# Side-chain recognition between a minibinder and a PRC-barrel domain protein

The target was a PRC-barrel domain protein from Streptomycetaceae.

Target sequence: MSEQRHDVDLWTYRDASGHRVGADLVGFHVEAEDGPIGKVDRMAEDFGPQYLVVDTAPWIFHHRVLLPAVTVREVDLERRTVRVDRSKEEIGAAPPLVRAEQHTDLDLRAELALYYGPFYGGRLP

Starting minibinder sequence: SREKALANWLVSHARVMSRQFPEDYPEKRDLLLRTIEKQEEDLPELVEEVKRIAEEAEGDAERFYRELERYGERVLAAR

Modelled complex:
Amino acid sequence: MSEQRHDVDLWTYRDASGHRVGADLVGFHVEAEDGPIGKVDRMAEDFGPQYLVVDTAPWIFHHRVLLPAVTVREVDLERRTVRVDRSKEEIGAAPPLVRAEQHTDLDLRAELALYYGPFYGGRLP
Amino acid sequence: SREKALANWLVSHARVMSRQFPEDYPEKRDLLLRTIEKQEEDLPELVEEVKRIAEEAEGDAERFYRELERYGERVLAAR
Repeated sequence: MSEQRHDVDLWTYRDASGHRVGADLVGFHVEAEDGPIGKVDRMAEDFGPQYLVVDTAPWIFHHRVLLPAVTVREVDLERRTVRVDRSKEEIGAAPPLVRAEQHTDLDLRAELALYYGPFYGGRLP
Repeated sequence: SREKALANWLVSHARVMSRQFPEDYPEKRDLLLRTIEKQEEDLPELVEEVKRIAEEAEGDAERFYRELERYGERVLAAR
């Protein structure tokens, strides 16, 4: 019997993040642990798995990344900044969002869950 | 170039994955392979070599990510 990643919900914002349902984060700066990575390009639909699509620098293999909601440590409305608790390296090494329409792709989200899950296993309520 | 950008991603991915717990291997391997296969039309030799590395590593996660990193580094150095 294989255990799925049901002990950590990667696709729900943490209460401590300060994110409020309905807040529009598009255009906010996104800061990793070690500096800025880009701006929020798109948010998930209000219903279903929550995540951000971030427009990063376009000079690398992929210039958009999908960040599961769990990665968000803080939403700072005053500074229009989303702070995440992963490093630039960890974010850049994630399975890429190669085409814009892939953000709804279940295979990609499964890949992201397998990638990000170990960072959050057993540490989040 | 697209080849070097993908090789750089492979090196970074292998380094991060080698520091994580080996849980869900070979599922993580298979999902990576599906991601890489999307590049087959443009970069068929790279895709074939990553598949070969996966086959030769069998169930050995440490070997897979080590050889993947080495391959990515060779591609980056090859020009």

All structures here were computed models, and all binding outcomes were predictions drawn from them rather than measurements.

## The start of the first helix and its neighboring helix

The first design carried A5L, in the binder's first helix, and its predicted binding was weaker than that of the starting sequence. Alanine had rested against target F61, whereas leucine lay against target H63 and P96. The binder shifted, its L6 and W9 left target F61, and its R2 approached the like charge of target R99. In this setting, the larger side chain probably could not fit without moving the helix. The starting sequence remained the template, the best design so far and the basis for the next mutation.

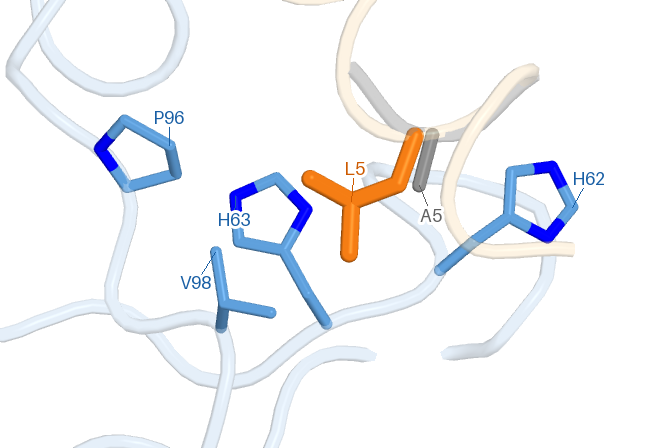
A5L near target H62, H63, P96 and V98, with the old binder laid onto the new pose, the old side chain gray, the new one orange and target residues blue. Here and below, any dashes link polar atoms that lie close in one sampled model; only those that persist from model to model count as bonds in the text.

K38R, in the second helix, left predicted affinity about the same. Lysine had only grazed target Q102, while arginine formed a salt bridge with target E111. An exposed ion pair often gains little over the hydration it replaces, which may explain the lack of benefit. The mutation was not kept.

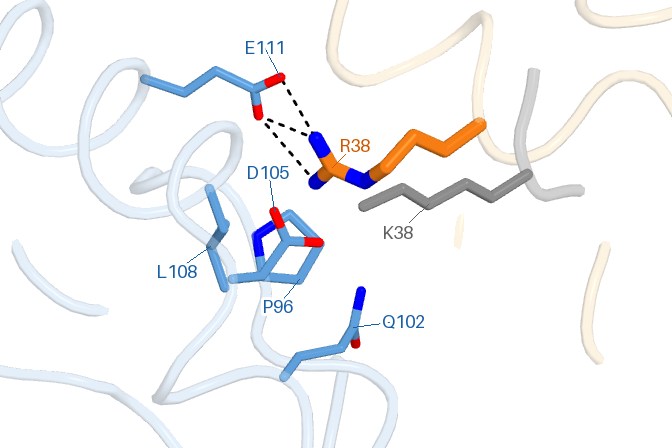
K38R with target P96, Q102, D105, L108 and E111.

The pair A5I+K38N was computed to be unfavorable and was dropped. Isoleucine, like leucine, exchanged target F61 for H63 and P96 as the binder moved, and asparagine at position 38 found no lasting partner. The resemblance to A5L suggested that bulk at position 5 was again involved, although the effects of the two mutations could not be separated.

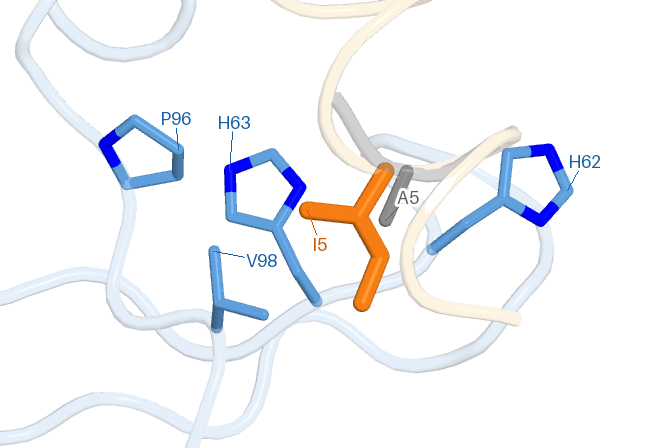
A5I near target H62, H63, P96 and V98, with the old binder superimposed on the new pose.

L6T, in the first helix, was predicted to be tolerated, with no real gain, and the template stayed as it was. The smaller, more polar threonine gave up leucine's packing against target F61. Binder W9 also left F61, but it gained target P95, and binder S12 settled against target A93. These new contacts may have offset the losses.

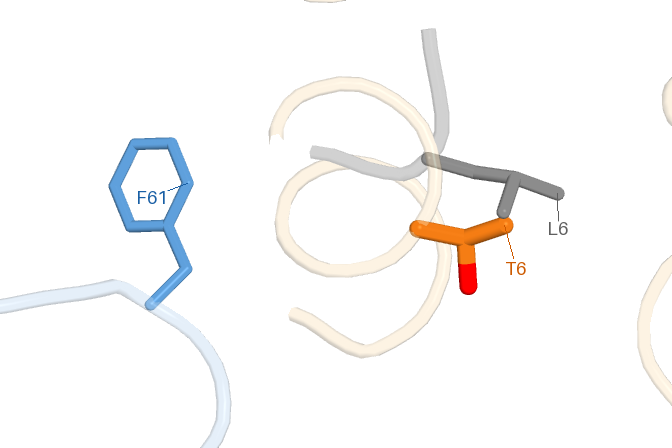
L6T beside target F61.

## Around the loop between the helices

With Q20R+K28H, the modelled interaction was essentially unchanged. At the end of the first helix, glutamine had lain against target P118 and F119, and arginine retained only F119. In the second helix, histidine took over lysine's packing on target L114. Both replacements thus still covered nonpolar surface, and neither was carried forward.

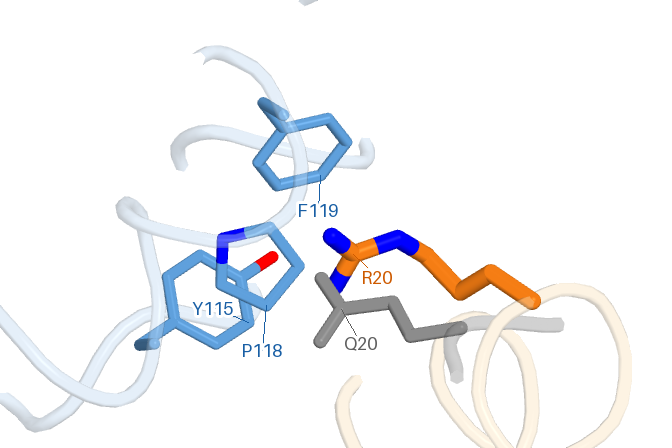
Q20R with target Y115, P118 and F119.

The loop mutation D24Q gave higher predicted affinity and entered the template. Aspartate had made only glancing contact with target L114, and glutamine did no more with target P118, so local contacts did not explain the gain. The removal of the negative charge came with a shift of the whole binder: its A5, L6 and W9 left target F61, A5 met target H63, and W9 met target P95. Losing those F61 contacts was evidently not always costly.

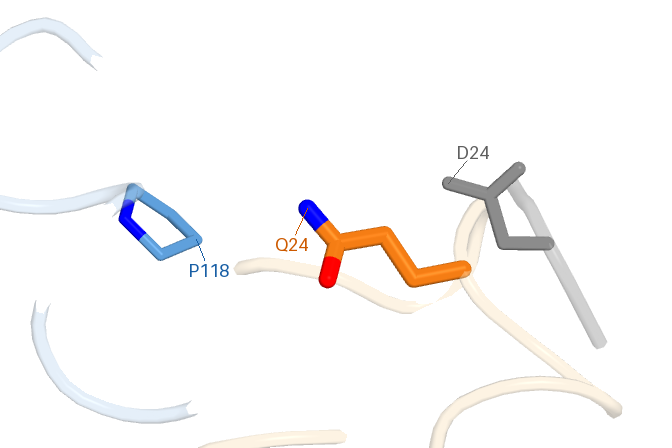
D24Q near target P118, with the old binder superimposed on the new pose.

## The helical faces along the target's loops

S12G, midway along the first helix, made the modelled interaction weaker and was discarded. Serine had fitted against target G92 and A93, whereas glycine scarcely reached A93. Binder A5 also lost target H63, and binder V16 lost target E90. Removing the side chain probably loosened a close fit, and glycine's flexibility may have destabilized the helix.

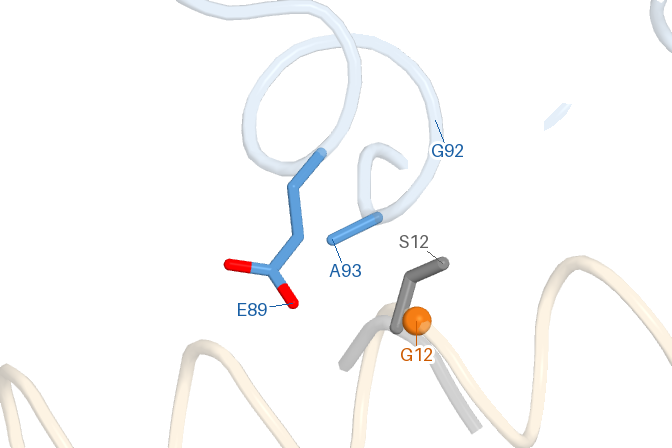
S12G with target E89, G92 and A93.

Q39Y, in the second helix, was predicted to be advantageous. Glutamine had merely brushed target V98, but tyrosine packed against it, and binder A5 gained contact with target H62. A broad aromatic ring plausibly covered the nonpolar valine better than a flexible amide could. The template now carried D24Q+Q39Y.

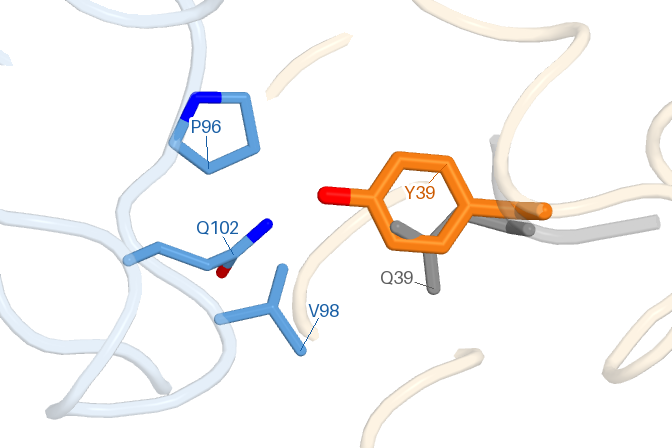
Q39Y with target P96, V98 and Q102.

For H13R+F21H, predicted binding was far weaker, and the pair was rejected. In the template, binder H13 had packed against target A93 and hydrogen-bonded to its backbone, while F21 in the binder's loop had covered target P118 and F119. The mutant could not be placed reliably on the target, so its contacts were unknown. Either the long cation at position 13 or the more polar ring at position 21 could have been responsible.

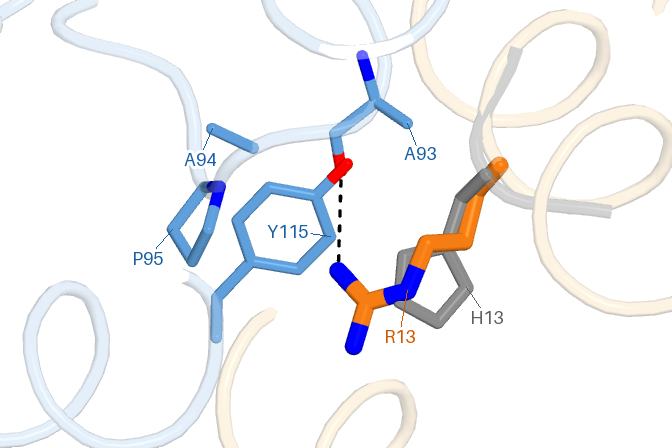
The site of H13R with target A93, A94, P95 and Y115.

K4Y made no appreciable difference to predicted affinity and was not retained. Near the start of the first helix, lysine and tyrosine alike only skimmed target H62. The position seemed too peripheral for a ring to bury useful surface.

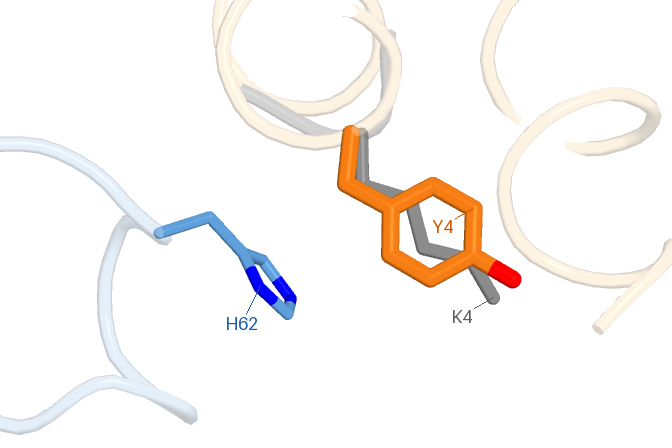
K4Y beside target H62.

The design with W9Y+K38R was computed to be favorable and became the template. In the first helix, tyrosine preserved tryptophan's packing along target A93, A94, P95 and P96, despite losing the hydrogen bonds to the A93 and A94 backbone. Binder K38 had by now formed a salt bridge with target E111, and arginine kept it while adding packing against target L108. Nearby, binder L31 gained target Y115, and binder R34 packed against E111 as binder T35 ceased to. K38R alone had been neutral, but on a different template, so neither mutation could be given sole credit.

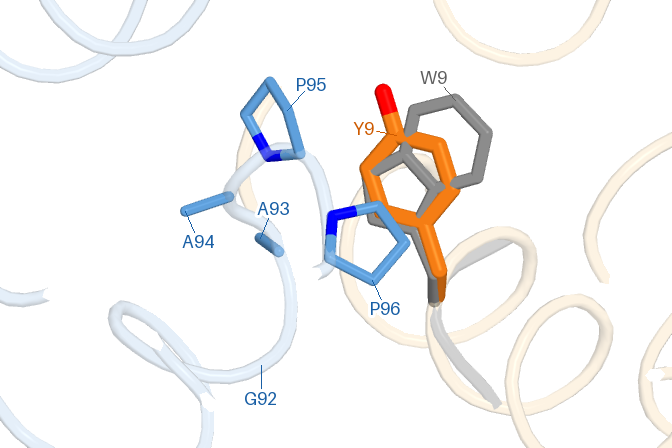
W9Y with target G92, A93, A94, P95 and P96.

## The rim near target F61 and H63

On this template, A5L was predicted to be tolerated, without improvement. Alanine had touched target H62 and H63, and leucine reached H63, P96 and V98. Meanwhile, binder R2 and K4 lost their packing on target R99 and H62, respectively. The binder held its position this time, which suggested that its altered seating left room for a side chain that had earlier been unfavorable. Alanine was retained.

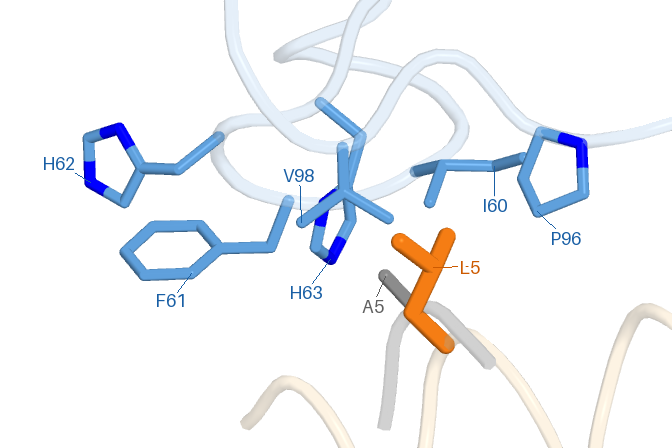
A5L with target I60, F61, H62, H63, P96 and V98.

Predicted binding after N8F stayed about level, and the template was unchanged. Asparagine, in the first helix, had leaned on target F61, while phenylalanine lay against target W59 and I60 instead. The added hydrophobic surface apparently traded one patch for another of similar value.

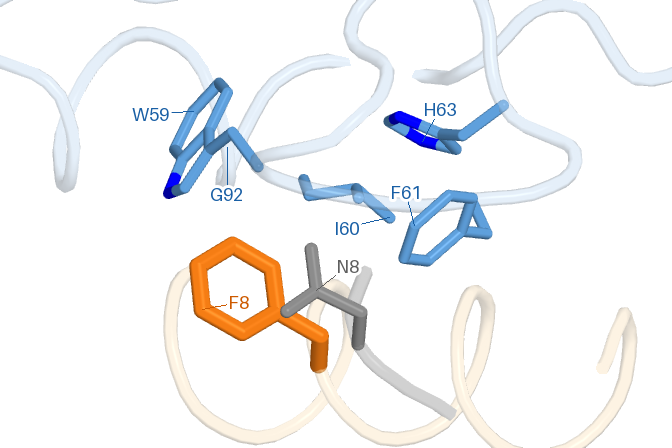
N8F with target W59, I60, F61, H63 and G92.

## The surface from target E89 to F119

H13R alone was predicted to be severely damaging and was not adopted. Histidine had sat against target A93 and Y115, with a hydrogen bond to the A93 backbone. Arginine instead reached target E111 and L114, forming a salt bridge with E111, and the binder was displaced. The site probably needed a compact hydrogen-bonding ring, for which a new ion pair was no substitute. This mutation might have sufficed to explain the result of H13R+F21H, though it did not show that F21H was harmless.

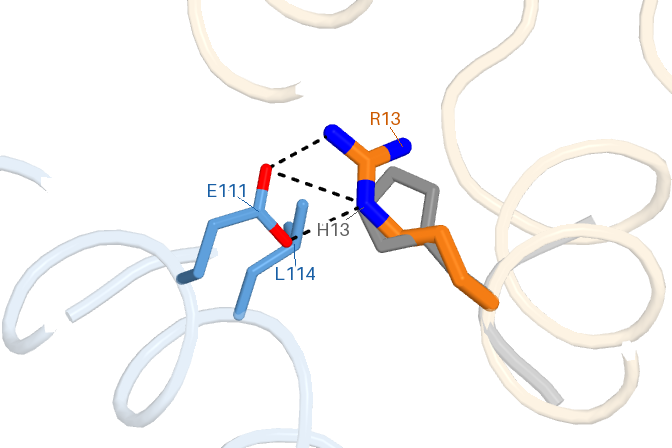
H13R near target E111 and L114, with the old binder superimposed on the new pose.

One helical turn farther along, V16K gave much lower predicted affinity and was set aside. Valine had nestled against target E89, E90 and A93, but no dependable arrangement emerged for the lysine design. Despite the neighboring glutamates, the site seemed to call for a compact nonpolar group, and a partly buried lysine would have been costly to strip of water.

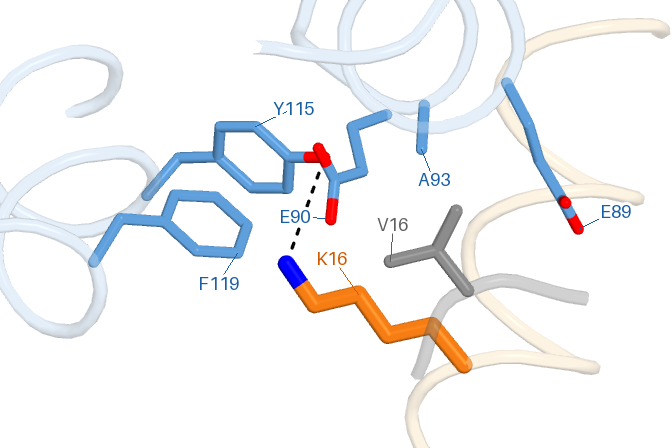
The site of V16K with target E89, E90, A93, Y115 and F119.

With V16M, the modelled interaction got weaker, though less drastically. Methionine kept valine's partners and extended to target Y115 and F119. However, binder R15 lost its packing on target E89, and binder Q20 lost its hydrogen bond to target E90. Both replacements at position 16 were consistent with a space too confined for a long side chain, and valine stayed.

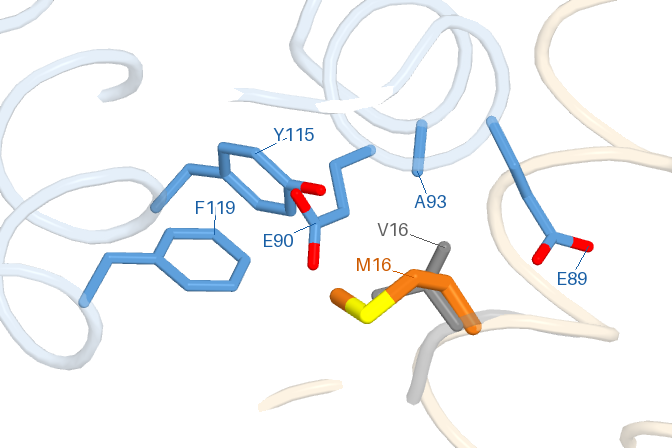
V16M with target E89, E90, A93, Y115 and F119.

The adjacent mutation R15Y was computed to be unfavorable, so arginine was kept. Tyrosine still lay against target E89, and binder L6 gained target V98, but the salt bridge between binder R19 and E89 disappeared. Replacing a flexible cation with a neutral ring may have both reduced the attraction to this acidic patch and disturbed the neighboring ion pair.

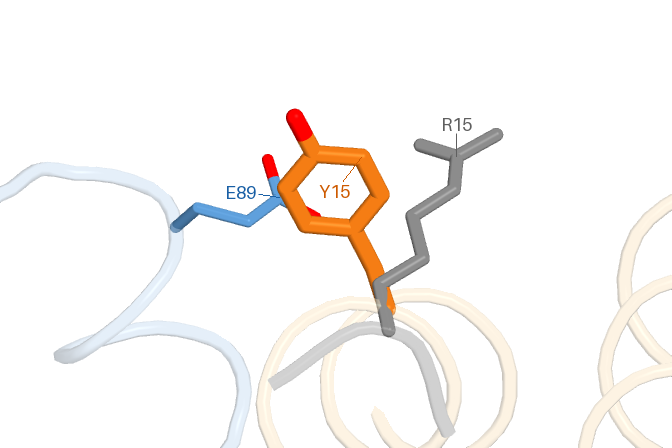
R15Y beside target E89.

F21V, in the binder's loop, made predicted binding far weaker and was rejected. Phenylalanine had covered target P118 and F119, whereas valine made no persistent contact, and binder Q20 lost its hydrogen bond to target E90. Aromatic rings pack well against proline and other rings, and valine was probably too short to reach either partner.

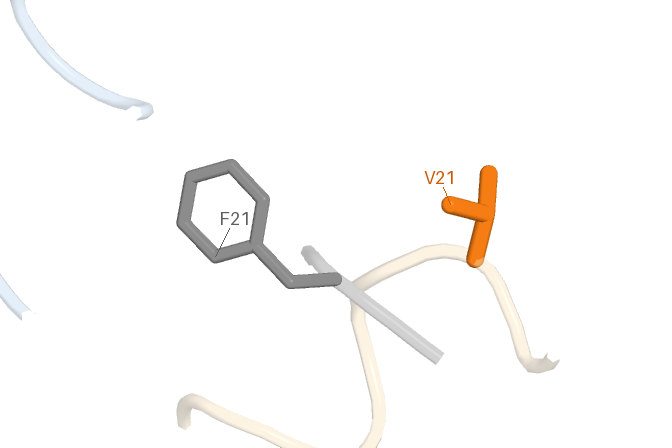
F21V, with the old binder superimposed on the new pose and no target residue close enough to be drawn.

## The interface as a whole

The best design carried W9Y+D24Q+K38R+Q39Y. Its interface was modelled with confidence, and its predicted binding was far stronger than that of the starting minibinder.

Final sequence: SREKALANYLVSHARVMSRQFPEQYPEKRDLLLRTIERYEEDLPELVEEVKRIAEEAEGDAERFYRELERYGERVLAAR

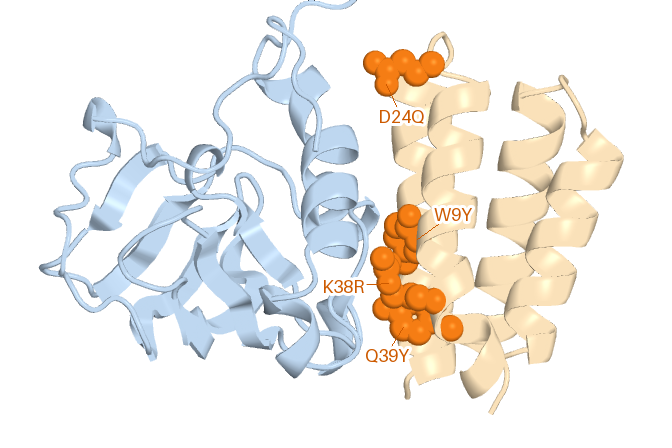
The final complex, with the target pale blue, the binder pale orange and the side chains that differ from the start shown as orange spheres.

The predictions favored a binder whose first helix fitted closely along target E89 to P96. That fit used an aromatic residue at position 9, a small side chain such as serine at 12, a hydrogen-bonding histidine at 13 and a compact valine at 16. Binder R15 and R19 complemented target E89, while the ring of binder F21 covered target P118 and F119. Glutamine was preferred to aspartate at binder position 24, for reasons the contacts left unclear. On the second helix, the favored arrangement placed a cation at 38 beside target E111 and a tyrosine at 39 against target V98, with a hydrogen bond to target Q102.

The predictions disfavored glycine at binder position 12, arginine at 13, tyrosine at 15, long side chains at 16 and a short aliphatic residue at 21. Bulk at position 5 was damaging or neutral depending on the template, while positions 4, 6, 8, 20 and 28 tolerated the mutations tried. An added salt bridge or hydrophobic contact did not reliably raise predicted affinity, and the largest predicted losses came from disturbing binder H13, V16 and F21.